# Side-chain replacements in a minibinder against a DUF4145 domain-containing protein

The target is a DUF4145 domain-containing protein from Bacillota, and the sequence used here may represent a single domain of it.

Target sequence: MHFYPNSLANKYPEYIPKTIRDDYEEAHAILNLSPKASATLSRRCLQGMIRDFWQISKNRLVDEIDALKEMVDPSTKLVLDALRKLGNIGAHPEKDINLIVDIEPNEALKLLKFIELLMQKWYIERHENEQLLQDILDLDAEKQHQRKS

Starting sequence of the 94-residue minibinder: GQLERIIYLLKRLIYEDLSKSEIQAIVKDIIDTVFAYEEDNEATDDDYALFDVLIDALARFMGAMQKGNKEEMEEVKEIFKVLLKFVEELIANQ

The site on the target is mostly helical. Its helices supply the nonpolar Ala29, Ile30, Leu33, Ala37 and Leu41, the polar Thr40, and the charged Glu26, Lys36 and Arg44, while loops add Ser34 and His92. The binder faces this surface with its second and third helices.

All structures and binding effects described here are computed, and none is measured. Each design makes one replacement in the best design so far and is compared with it.

## Design 1: D56A

Replacing Asp56 with alanine in the binder's third helix is predicted to strengthen binding. The aspartate forms a salt bridge with target Arg44, but it also lies close to the negative charges of target Asp23 and Glu26. Alanine only grazes Glu26, Leu41 and Arg44.

Relief of repulsion probably outweighs the lost salt bridge, even though binder Arg60 now approaches the like-charged target Lys18. D56A is carried forward.

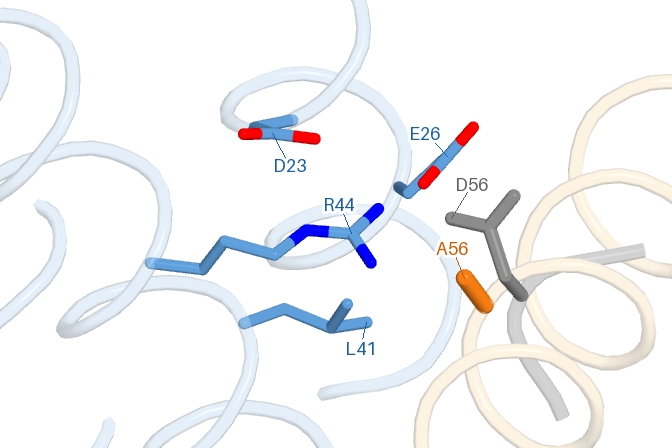
D56A beside target Asp23, Glu26, Leu41 and Arg44, with the old side chain in gray, the new one in orange and target residues in blue. Dashes in these pictures mark polar contacts in a single prediction; the discussion ignores those that don't recur across predictions.

## Design 2: Q24K

With lysine in place of Gln24 in the binder's second helix, the design ranks lower. Both side chains make only glancing contact with target Leu33. Elsewhere, binder Arg60 is no longer close to target Lys18, which should if anything help. The contacts do not explain the loss, and Gln24 stays.

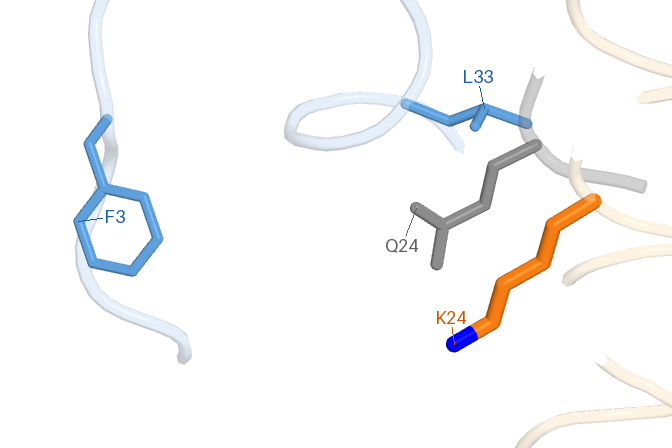
Q24K with target Phe3 and Leu33.

## Design 3: M62Y

The design with tyrosine in place of Met62, in the binder's third helix, is predicted to bind better. Tyrosine rests against target Ile30 and Leu33, as methionine does. Elsewhere, binder Ile55 gains contact with target Leu41, while binder Gln66 loses its hydrogen bond to the backbone of target Ala29.

A side chain less flexible than methionine may seat the helix more favorably on this nonpolar patch. M62Y is kept alongside D56A.

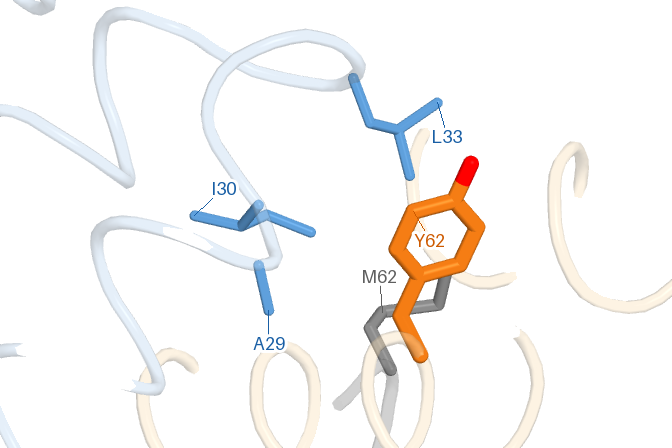
M62Y with target Ala29, Ile30 and Leu33.

## Design 4: V34I

Changing Val34 to isoleucine in the binder's second helix leaves the ranking about the same. Neither residue makes lasting contact with the target, so the added carbon apparently has nothing to contribute across the interface. Val34 is retained.

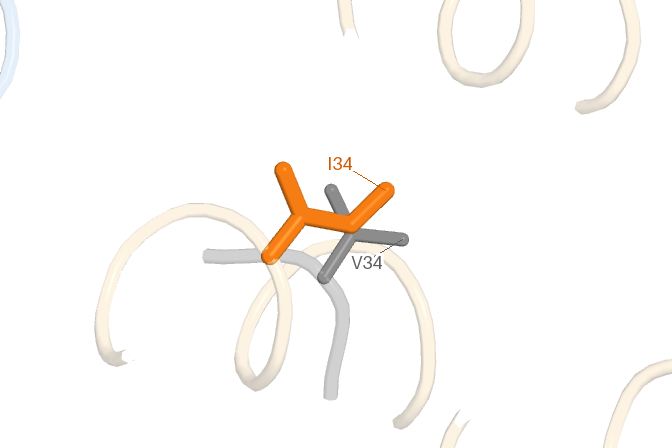
V34I, with no target residue near enough to be drawn.

## Design 5: V53D

Aspartate in place of Val53, in the binder's third helix, comes out ahead in the prediction. Valine only brushes target Arg44, whereas aspartate forms a salt bridge with it, the likely source of the gain.

Comparison with Design 1 shows why the placement of a charge matters. An aspartate at either binder position 53 or 56 can reach Arg44, but only at 56 does it also sit close to the target's acidic Asp23 and Glu26. V53D joins D56A and M62Y in the best design so far.

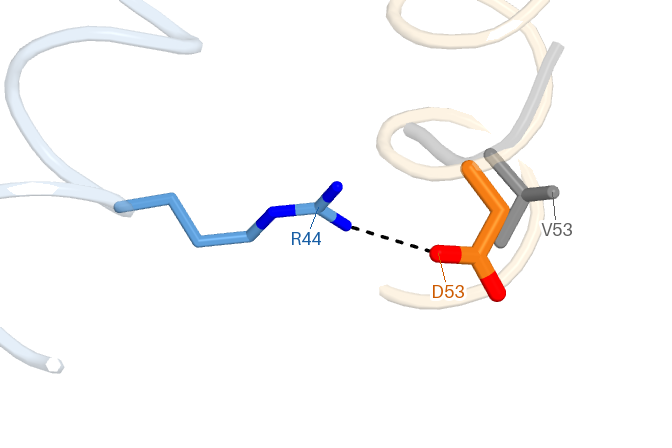
V53D with target Arg44.

## Design 6: A59F

With phenylalanine replacing Ala59 in its third helix, the binder is predicted to bind far worse. The alanine methyl group fits against target Glu26 and Ile30. The variant cannot be placed reliably on the target, so its contacts are unknown. Most likely the ring needs more room than this closely fitted spot offers. Ala59 stays.

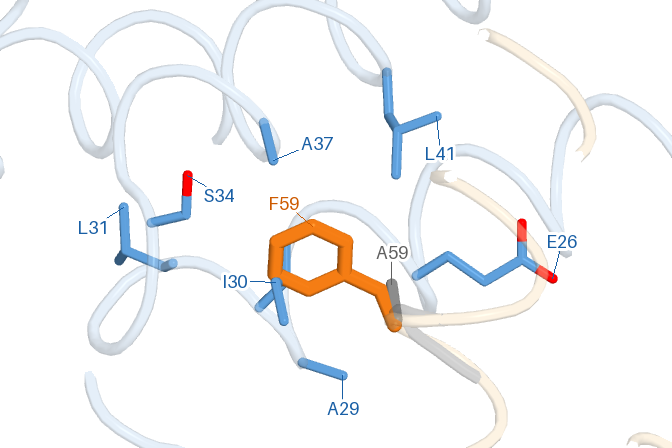
A59F laid onto the earlier design's pose, with target Glu26, Ala29, Ile30, Leu31, Ser34, Ala37 and Leu41.

## Design 7: A56S

Serine in place of binder Ala56 makes little difference to predicted binding. Where alanine lightly touches target Glu26, Leu41 and Arg44, serine forms hydrogen bonds with Glu26 and Arg44. Polar groups must give up bonds to water in order to pair at an interface, and that cost may cancel the benefit here. Ala56 is retained.

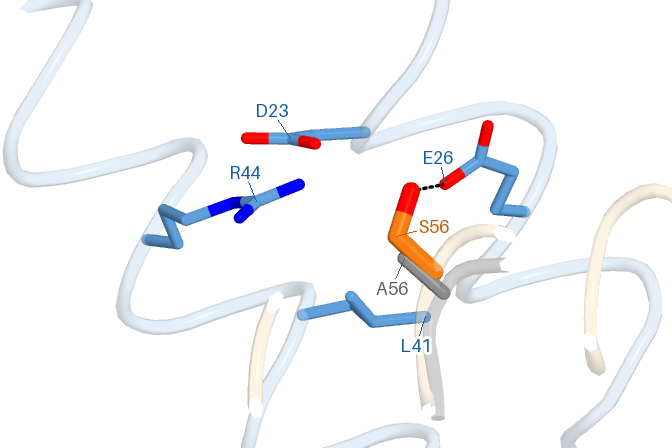
A56S with target Asp23, Glu26, Leu41 and Arg44.

## Design 8: V34I

The replacement of binder Val34 with isoleucine, now in a design that carries V53D, again ranks about level. As before, neither side chain engages the target consistently. The salt bridge on the neighboring helix does not appear to alter the role of this position, and valine remains.

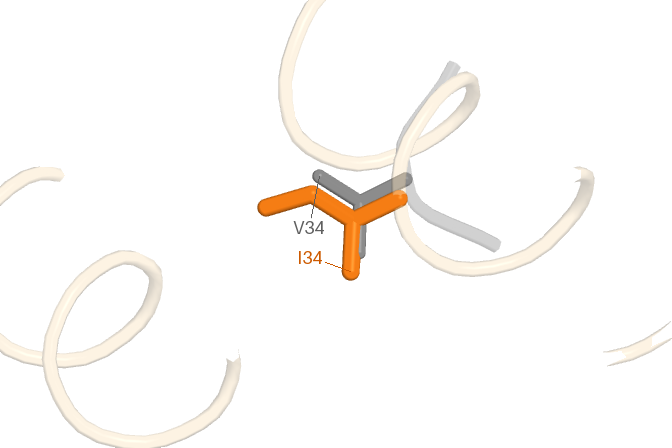
V34I, with no target residue within drawing range.

## Design 9: F35L

Exchanging Phe35 for leucine in the binder's second helix leaves predicted binding essentially unchanged. Phenylalanine lies against target Lys36 and Ala37, while leucine keeps only the Lys36 contact. Binder Asp52 meanwhile comes to rest against target Arg44, so a small loss and a small gain may offset each other. Phe35 is kept.

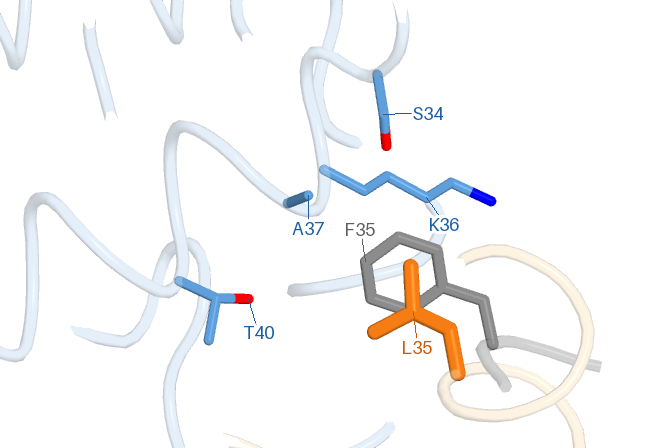
F35L with target Ser34, Lys36, Ala37 and Thr40.

## Design 10: Q24R

Arginine in place of binder Gln24 ranks about the same. In the best design so far, glutamine leans on target Leu33, and arginine does likewise, probably through the carbon stretch of its side chain.

Since arginine is tolerated, positive charge alone is a poor explanation for the lysine result in Design 2, although the two are tested in different sequence backgrounds. Gln24 stays.

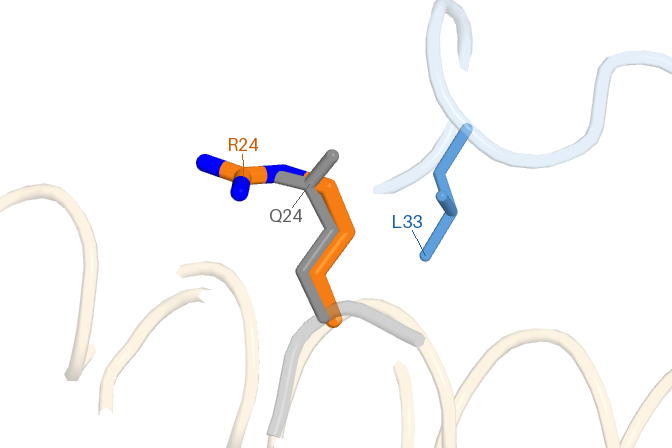
Q24R with target Leu33.

## Design 11: K28Y

Replacing Lys28 with tyrosine in the binder's second helix comes out neither ahead nor behind in the prediction. Both residues contact target Leu33. The methylene groups of lysine already offer a nonpolar surface, and an aromatic ring seems to add little to it. Lys28 is retained.

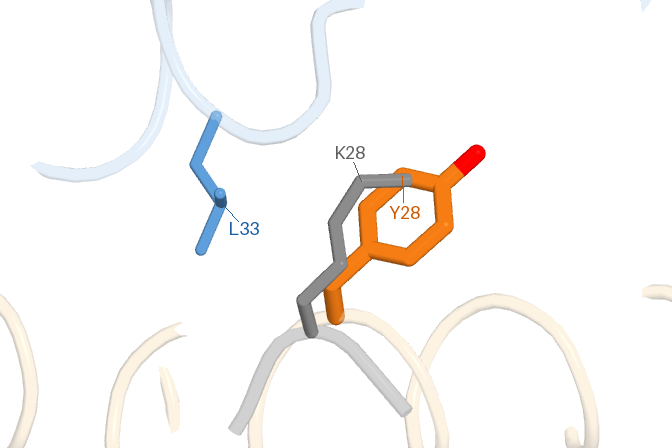
K28Y with target Leu33.

## Design 12: D45Y

Tyrosine in place of Asp45, in the binder's third helix, has no clear effect on predicted binding. Aspartate has no persistent partner on the target, whereas tyrosine reaches target Ile97. This contact lies outside the main site and may be too exposed to contribute much. The replacement is not carried forward.

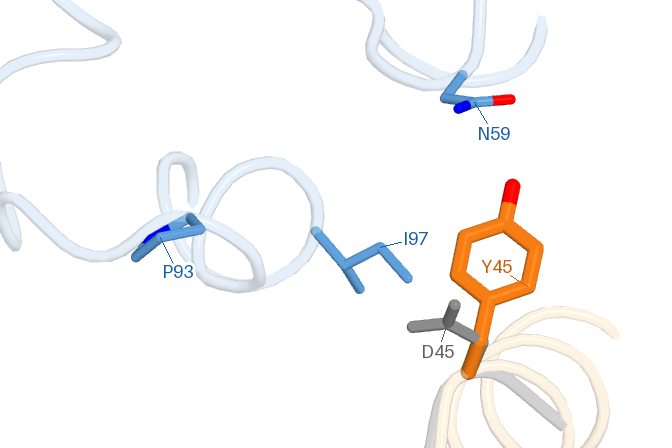
D45Y with target Asn59, Pro93 and Ile97.

## Design 13: F35Y

Changing binder Phe35 to tyrosine gives a design that ranks level with the best so far. The ring keeps its contacts with target Lys36 and Ala37, and the tyrosine adds hydrogen bonds to their backbone and to target Thr40. As in Design 7, the new bonds may only repay the cost of taking a hydroxyl group out of water. Phe35 remains.

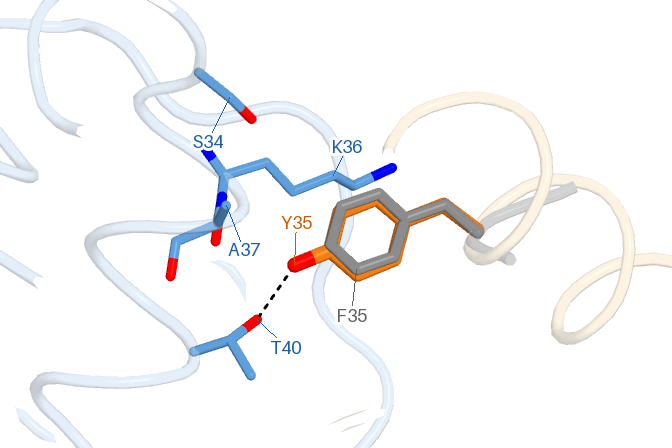
F35Y with target Ser34, Lys36, Ala37 and Thr40.

## Design 14: Y62I

With isoleucine replacing its Tyr62, the binder is predicted to bind about equally well. Isoleucine covers the same target residues, Ile30 and Leu33, although binder Gln24 loses its contact with Leu33.

The gain in Design 3 therefore seems not to require an aromatic ring or a hydroxyl. Tyrosine and isoleucine both offer nonpolar bulk with less flexibility than methionine, which may be what matters. Tyr62 is kept.

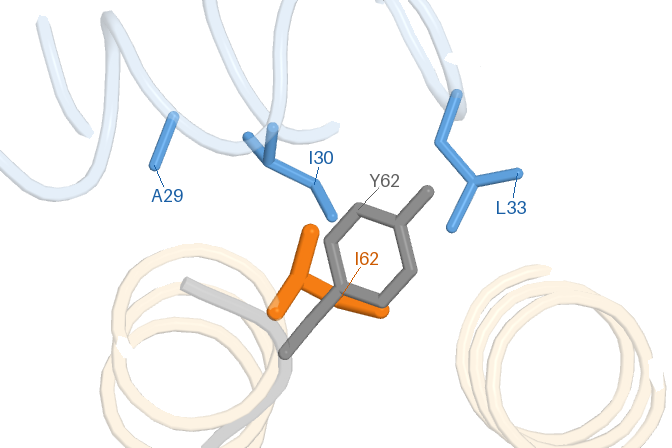
Y62I with target Ala29, Ile30 and Leu33.

## Design 15: V27I

Isoleucine in place of Val27, in the binder's second helix, leaves the ranking much as it is. Each side chain sits against target Leu33, and the larger one finds no new partner. Valine appears sufficient for this contact and is retained.

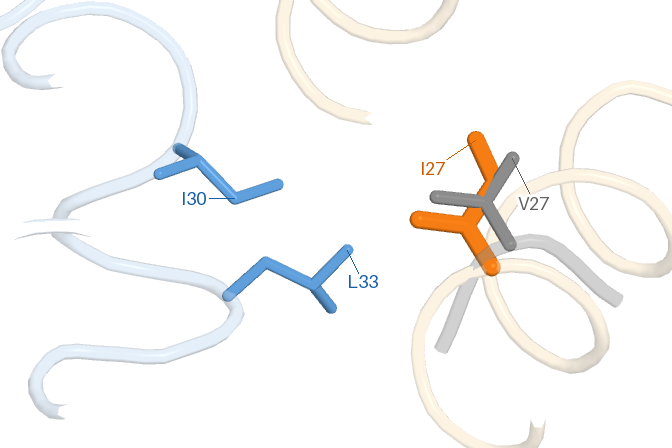
V27I with target Ile30 and Leu33.

## Design 16: A59L

Replacing binder Ala59 with leucine is predicted to weaken binding greatly. Alanine nestles against target Glu26 and Ile30, but the leucine variant yields no trustworthy model of the complex. Both an aliphatic and an aromatic replacement fare badly here, which points to size as the likely cause. Ala59 stays.

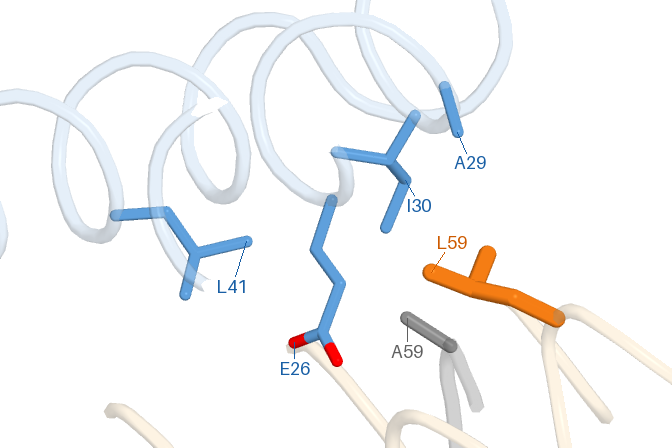
A59L laid onto the earlier design's pose, with target Glu26, Ala29, Ile30 and Leu41.

## The highest-ranking design

Design 5, which combines D56A, M62Y and V53D, stands as the best overall. It ranks far higher than the starting design, and its interface is predicted with confidence.

Final sequence: GQLERIIYLLKRLIYEDLSKSEIQAIVKDIIDTVFAYEEDNEATDDDYALFDDLIAALARFYGAMQKGNKEEMEEVKEIFKVLLKFVEELIANQ

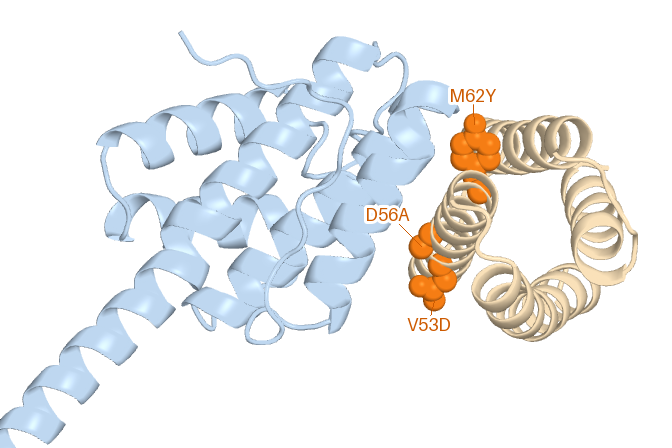
The final complex, with the target in pale blue, the binder in pale orange and the side chains that differ from the start as orange spheres.

## What this target wants from a binder

The predictions favor a largely nonpolar face laid over target Ile30, Leu33, Ala37 and Leu41. From the binder's second helix, Gln24, Val27 and Lys28 gather around target Leu33, Ile31 meets target Ile30, Ser34 and Ala37, and Phe35 covers target Lys36 and Ala37. From the third helix, Ile55 contacts target Ala37 and Leu41, and Tyr62 contacts target Ile30 and Leu33. Binder Tyr48 and Arg60 complete the interface against target His92 and Glu26, respectively.

The clearest predicted preferences lie along the binder's third helix. Position 53 favors aspartate, which pairs with target Arg44. Position 56 favors a small uncharged residue, alanine or serine, and position 59 favors the small alanine. Position 62 does well with tyrosine or isoleucine. On the second helix, position 35 accepts phenylalanine, leucine or tyrosine about equally.

The predictions argue most strongly against bulk at binder position 59, and also against aspartate at 56 and, for unclear reasons, lysine at 24. Extra hydrogen bonds at 35 or 56, larger side chains at 27, 28 or 34, and an outlying contact from 45 bring no clear predicted gain.